# Reading a nanobody interface on BamD

The starting design was a 126-residue nanobody directed at the outer membrane protein assembly factor BamD from Nitrospirota.

Target sequence, possibly a single domain: MFSLCLFLLLFGCGNPEAKSKELYGTAQFEEQQRNFKHARQLYEQIVKEYPNTETAKQAETRLRELEGK

Starting nanobody: QVQLVESGGGLVQPGGSLRLSCAASGSNFSSKNHGWYRQAPGKQRELVAHIFTSGKALYADSVKGRFTISRDNAKNTVYLQMNSLKPEDTAVYYCNEVDVDDVGPGPRGYLGSGSWGQGTQVTVSS

A model of the two together, with the target as the first chain:
């Protein structure tokens, strides 16, 4: 069974840049709740799933800033 | 330039409900993210709820299941429905508006970095 996300990508699954920005905002929300492990996971997800976006560059920068936290 | 005006606060008994409104002007409301923060006396301002342009909502753990954020783009208004209120919810509640293009690193890239209203007092006491 194809995943729903993979299926939607083949048939016009939303705006990837907008989705990556929403994930970034979610990660920031988690940081403000002090859920740093989950925030890191979300930033890593952005880098893996949207690697050639401005949002991915921002997520990489934020991951480096969070080292040692 | 951007103005945010909160209303709907007041005095309510524990277990009661209030609905806060935040009317926005001077910006393209539908293209922005919105949030509610609160600050109790002697405490730091804390995040309560956030709503993205997509309609997806996030909630602080302390209010999940009790509070609901929503927005009406036709009225340039964001709402916070507060149910099952507790004395711990007593605070000044602030509306916040953040540009979706400012999600990058630095001050502009953090939730709560945009424009703020003047706040509305919510008091939960018997």

Every structure and every verdict here comes from prediction, not from a measurement of affinity. Residues are numbered sequentially along each chain, without an antibody numbering scheme.

The nanobody sat mainly against one target helix. Its L47, H50, L58 and L111 gathered around target F29. In CDR2, F52 lay over target E22 and G25, while S54 hydrogen-bonded to E22 and K56 rested against it. In CDR3, D101 formed a salt bridge with target K21, V103 touched the same lysine, and P105 reached target Q58.

## 1. S54->D, L58->D and Y59->N

These substitutions together brought a large predicted loss, and the starting design remained the running best. No reliable pose emerged, so any explanation rests on the old contacts. Aspartate at binder position 54 would face the like charge of target E22, and at 58 it would replace a nonpolar side chain covering target T26 and F29. Either could have been costly.

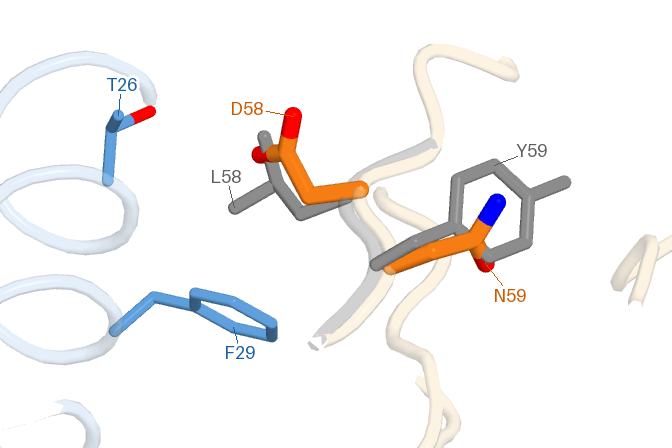
L58->D and Y59->N laid onto the earlier pose by target T26 and F29, with old side chains gray, new ones orange and target residues blue. Throughout, dashed lines are the polar contacts of just the one model drawn; the text follows the consensus of the predictions, so the two can differ.

## 2. T53->I and V103->Y

Computed binding stayed about level, and the pair was not kept. Neither threonine nor isoleucine at binder position 53 touched the target consistently. Y103 lay against target K21 as valine had, so the larger ring apparently added little.

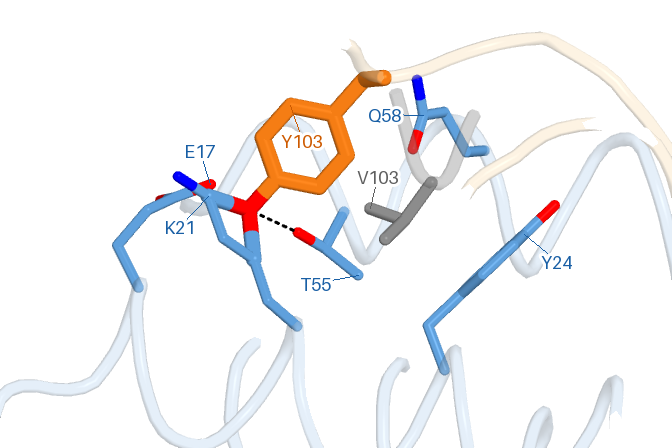
V103->Y among target K21, Y24, T55 and Q58.

## 3. Y59->Q

This substitution was predicted to be helpful and gave a new running best. Glutamine, like tyrosine, only grazed target F29, but nearby binder D61 gained a hydrogen bond to target N35. The benefit may therefore have been indirect, with the smaller residue letting this edge of the nanobody settle.

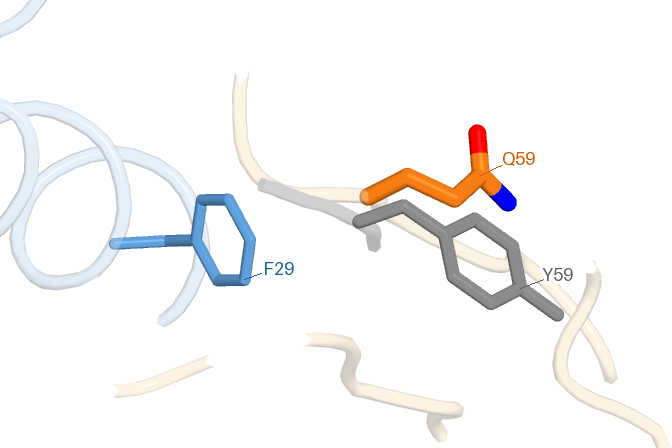
Y59->Q beside target F29.

## 4. H50->Q, G106->D and G109->D

The design was a poorer predicted binder and was dropped. Binder Q50 still met target F29, but D106 lacked glycine's backbone hydrogen bond to target Q28, and D109 made no lasting contact. Binder V103 and G104 found new contacts, while Y110 lost its bond to Q28 and L111 came off Q28 and F29. Losing that leucine's packing plausibly outweighed the gains.

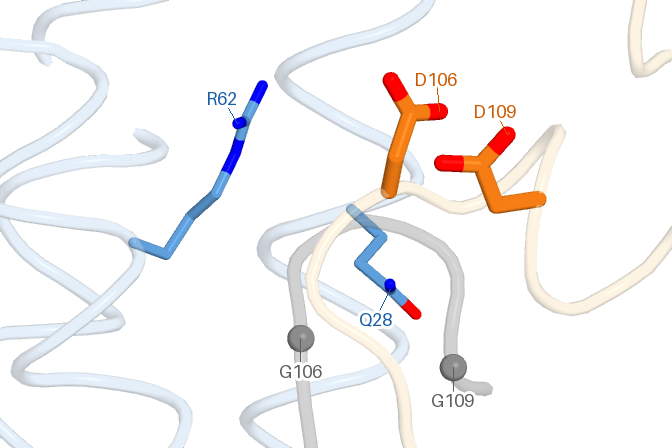
G106->D and G109->D near target Q28 and R62, with the old binder laid onto the new pose.

## 5. G106->Q and G109->Q

Replacing the same glycines with glutamine was predicted to be harmless, though the running best stood. Binder Q106 kept the backbone bond to target Q28, and Q109 remained peripheral. Binder V103 and G104 picked up target Y24, and L111 added G25, to no net benefit. Glycine itself thus seemed dispensable at both positions.

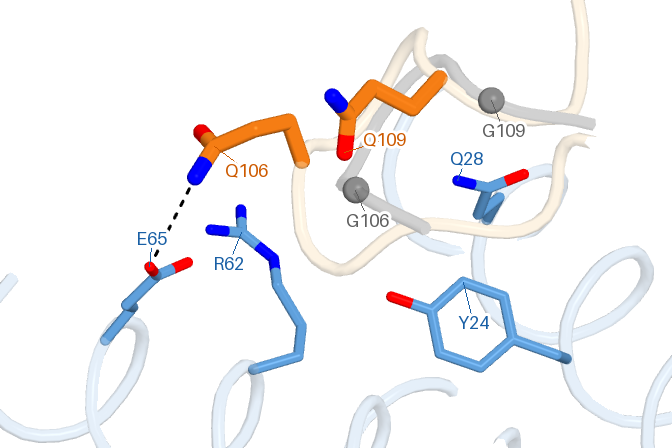
G106->Q and G109->Q with target Y24, Q28, R62 and E65.

## 6. P107->R and Y110->G

The prediction hardly moved, and neither substitution was retained. Binder P107 and Y110 had both bonded to target Q28 through the backbone, while resting on target R62 and G25, respectively. Their replacements largely let go, and binder P105 gained target Y24. This stretch of CDR3 seemed able to trade contacts cheaply.

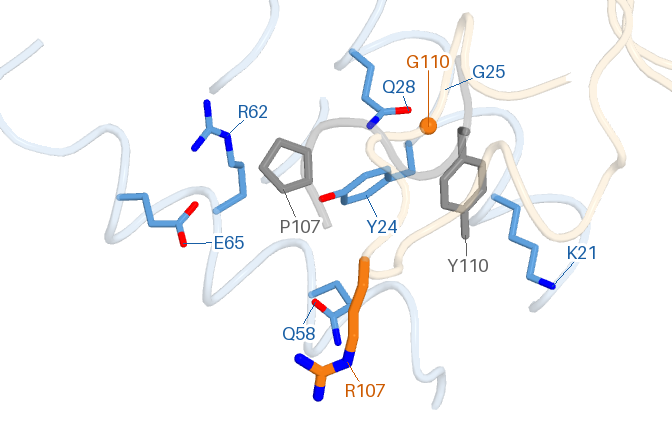
P107->R and Y110->G near target Y24, G25, Q28 and R62.

## 7. P105->F

Phenylalanine brought neither a predicted gain nor a loss, so proline stayed. Both rings leaned on target Q58, suggesting that this spot accepted nonpolar contact without rewarding extra bulk.

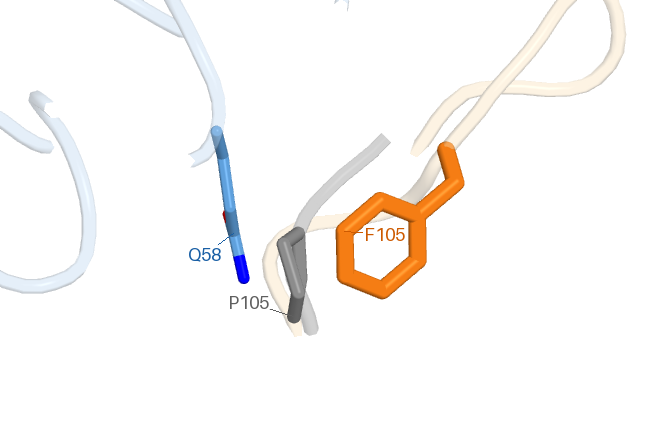
P105->F at target Q58, with the old binder laid onto the new pose.

## 8. V103->I and Y110->Q

Computed binding went up, and this design became the running best. In the previous best, binder V103 had no consistent partner, whereas I103 made a backbone hydrogen bond to target K21. Q110 gave up tyrosine's hold on target G25 and Q28, but binder G104 now bonded to Q28, and F52 and K56 both engaged target T26. The whole interface may have seated better, although neither substitution could be credited alone.

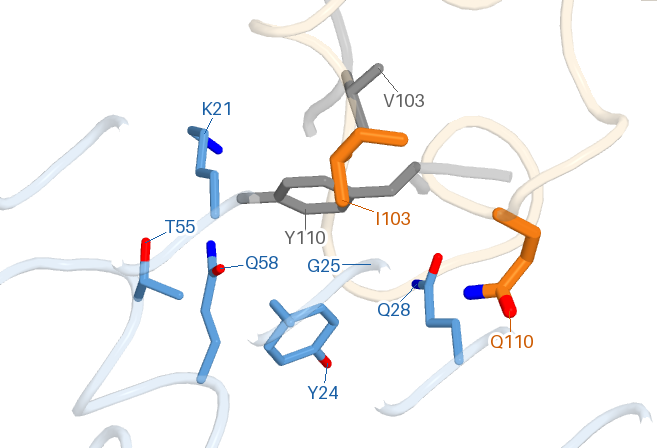
V103->I and Y110->Q with target K21, Y24, G25 and Q28.

## 9. I103->Y, R108->G and L111->E

This combination was computed to be unfavorable and was set aside. Binder L111 had covered target G25, Q28 and F29, with backbone bonds to Q28 and Q32, and glutamate preserved none of this. A charge likely suited that patch poorly. Binder Y103 left target K21 for E54, T55 and Q58, while position 108 stayed out of contact. Binder K56 and P105 also lost contacts, and a restored salt bridge from D101 to target K21 did not compensate.

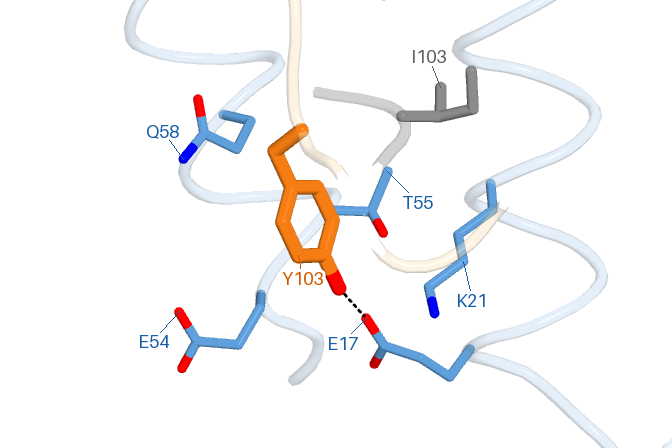
I103->Y with target K21, E54, T55 and Q58, the old binder laid onto the new pose.

## 10. F52->V, D101->T and L111->F

Computed binding fell sharply, leaving the running best in place. The new pose was too uncertain to interpret. Binder D101 had only brushed target K21, but F52 and L111 had both covered the helix around G25. Shrinking one and enlarging the other may have spoiled the fit.

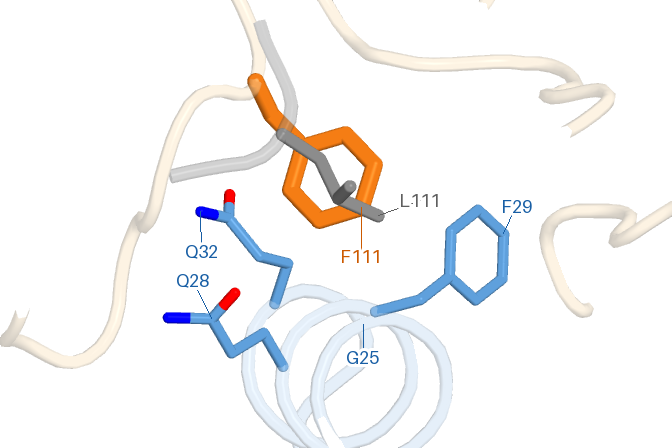
L111->F with target G25, Q28, F29 and Q32.

## 11. K56->I

On its own, this substitution was predicted to be very harmful, and it was rejected. Binder K56 had lain along target E22 and hydrogen-bonded to T26, whereas isoleucine scarcely reached E22. A shorter, branched side chain with no polar tip probably could not serve either role.

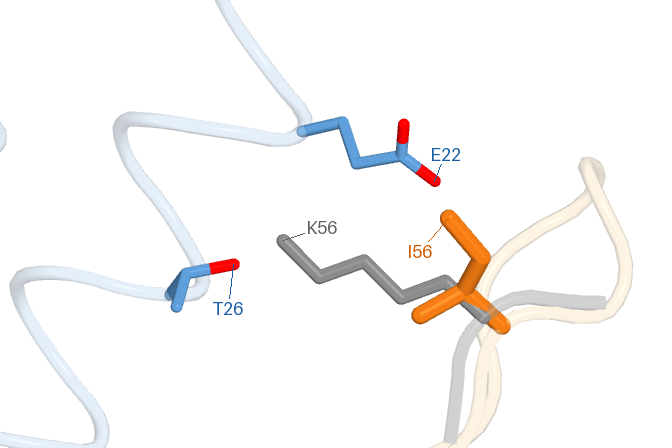
K56->I beside target E22 and T26.

## 12. F52->L

The result was a much poorer predicted binder, so phenylalanine stayed. Leucine still touched target E22 and G25 but missed T26, and the pose shifted. Binder I103, G104 and P105 lost their contacts with target K21, Q28 and Q58. Glycine leaves a shallow hollow on a helix, and a broad, flat ring over G25 may have positioned the entire nanobody.

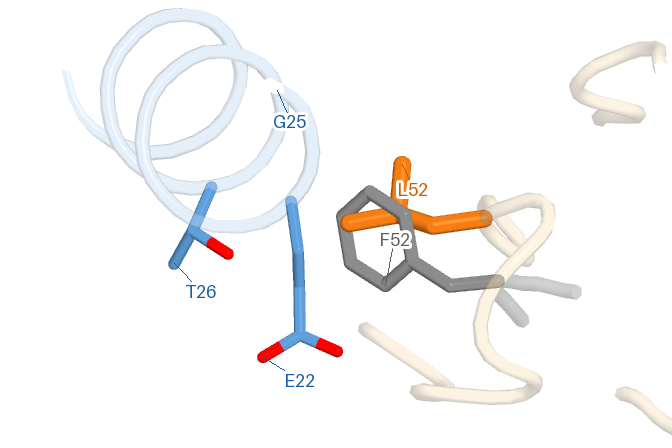
F52->L against target E22, G25 and T26.

## 13. S54->K, V100->I and P105->T

Together these gave a predicted loss and were discarded. Despite its opposite charge, binder K54 hardly met target E22, to which serine had hydrogen-bonded. T105 left target Q58, binder G104 lost its bond to Q28, and position 100 remained marginal. Both loops seemed to loosen, so the cost could not be assigned to one substitution.

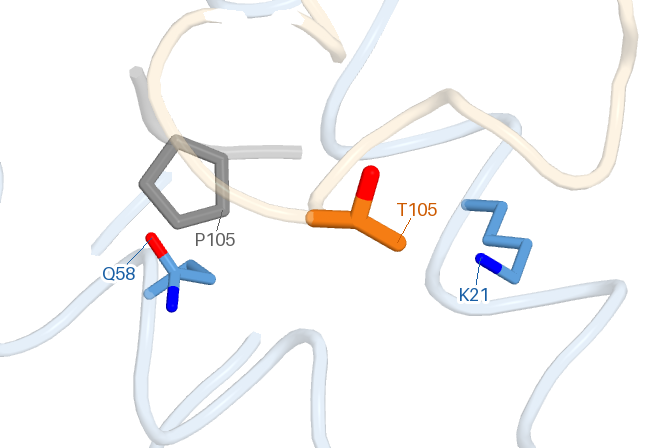
P105->T with target K21 and Q58, the old binder laid onto the new pose.

## 14. H50->M and L58->E

The pair was computed to be strongly unfavorable and was not carried forward. Binder M50 kept contact with target F29. So did E58, but it lost T26 and put a negative charge near target E30. Binder L111 also slipped from G25 and lost its backbone bond to Q28. Repulsion was a plausible cause, though methionine's share remained unknown.

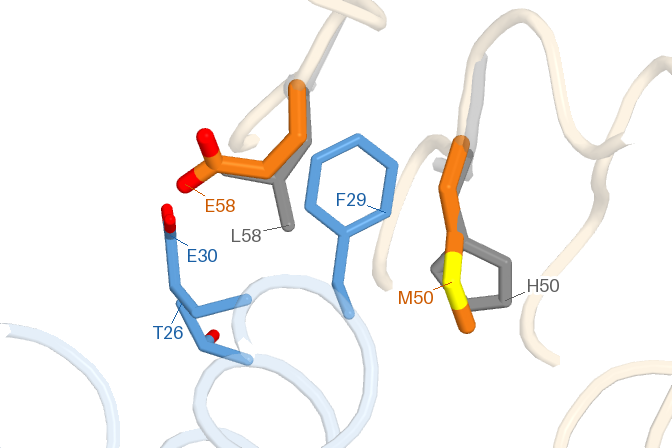
H50->M and L58->E by target T26, F29 and E30.

## 15. L58->M and L111->N

Computed binding went down, and the running best was unchanged. Binder M58 preserved leucine's contacts with target T26 and F29, but N111 disengaged. Binder I103 moved onto target G25 and Q28, losing its bond to K21, and G104 lost its bond to Q28. Suspicion fell mainly on position 111, where a neutral polar residue had now let go just as a charged one had.

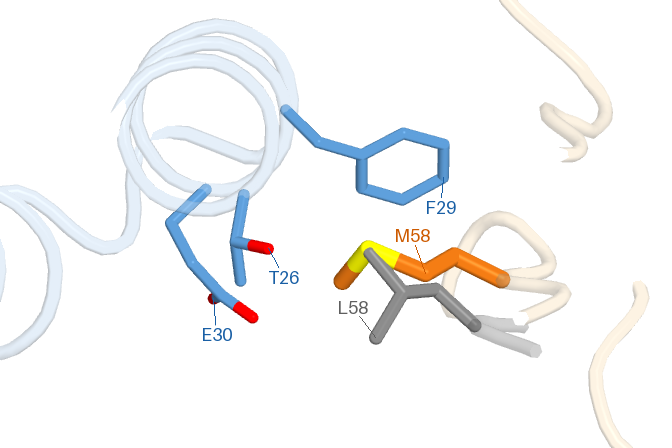
L58->M with target T26, F29 and E30.

## 16. N33->I, S54->R and D102->N

This design was a better predicted binder and took over as the running best. Binder R54 gave up serine's bond to target E22 and lay against K19, despite their like charges. Binder T53 now packed against E22 and hydrogen-bonded to it through both backbone and side chain, while K56 left it. I33 only skimmed E22, and N102 made no regular contact. The new grip by T53 may explain the gain, but no substitution was tested separately.

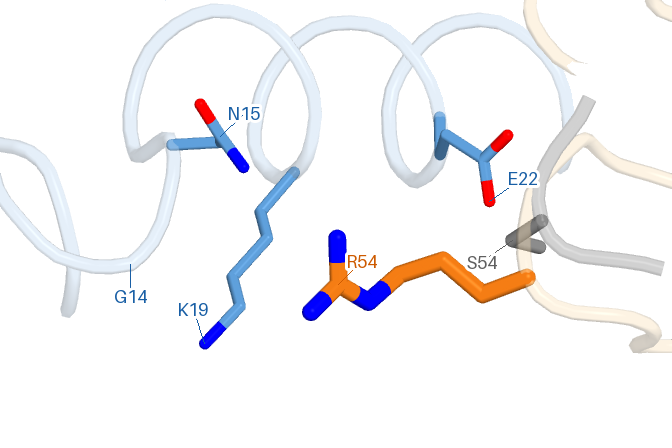
S54->R with target N15, K19 and E22.

## 17. K56->Y

Tyrosine was predicted to be harmless but no improvement, so lysine was retained. The hydrogen bond to target T26 faded to a slight touch, and binder F52 and V100 lost contact with target T26 and K21, respectively. The contrast with isoleucine might reflect tyrosine's length and polar tip, or the fact that binder T53 now held target E22.

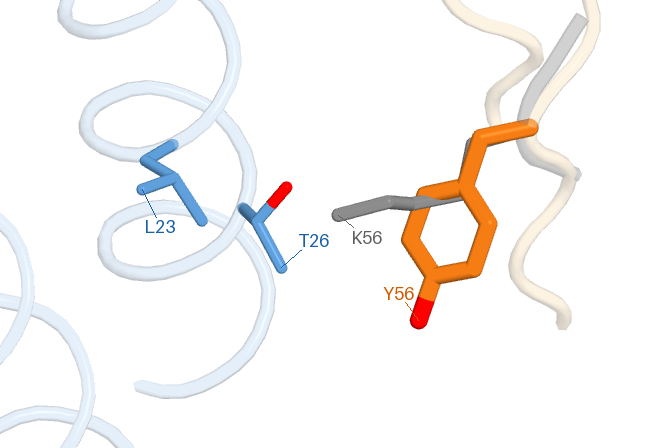
K56->Y beside target L23 and T26.

## 18. L58->V

Valine brought a predicted loss and was not adopted. It still touched target F29 but no longer reached T26, and binder V100 lost target K21. Since valine is also nonpolar, the result suggested that length mattered here as well as chemistry.

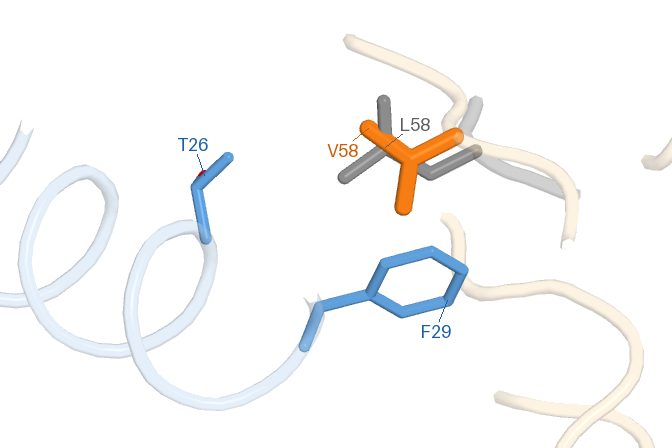
L58->V with target T26 and F29.

## The best design and what this target wants

Design 16 was the best overall, with a confidently modelled interface and much better predicted binding than the start. It carried N33->I, S54->R, Y59->Q, D102->N, V103->I and Y110->Q.

Its sequence: QVQLVESGGGLVQPGGSLRLSCAASGSNFSSKIHGWYRQAPGKQRELVAHIFTRGKALQADSVKGRFTISRDNAKNTVYLQMNSLKPEDTAVYYCNEVDVDNIGPGPRGQLGSGSWGQGTQVTVSS

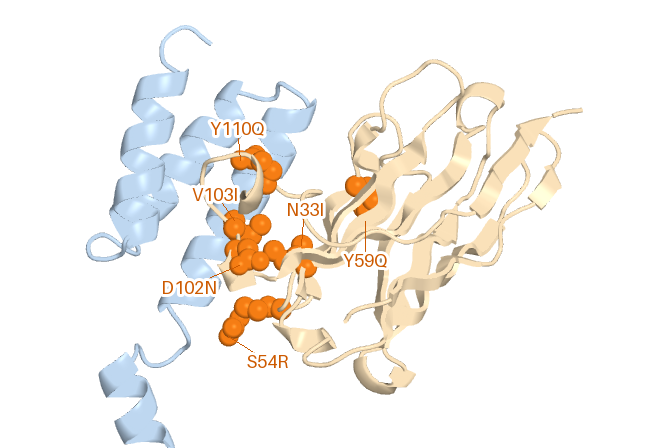
The whole final complex, with the target pale blue, the binder pale orange and side chains that differ from the start as orange spheres.

The predictions favored close nonpolar cover of target G25, T26 and F29. That meant an aromatic ring at binder position 52, a side chain with leucine's reach at 58, and leucine at 111, with L47 and H50 completing the surroundings of F29. The evidence was most direct for F52 and L58, since L111 was never changed alone.

Around this core, they favored hydrogen bonds: binder T53 to target E22, a long, polar-tipped residue at 56 near T26, D61 to target Q33 and N35, and the CDR3 backbone to target K21, Q28 and Q32. Glutamine was preferred to tyrosine at binder position 59, while I103 and R54 succeeded only as parts of combinations. Positions 105 to 110 tolerated several substitutions.

The changes to avoid, by these predictions, were smaller side chains at binder positions 52 and 58, isoleucine at 56, and probably acidic residues at 58 or polar ones at 111. New contacts at the edge did not make up for loosening the hold on the central helix.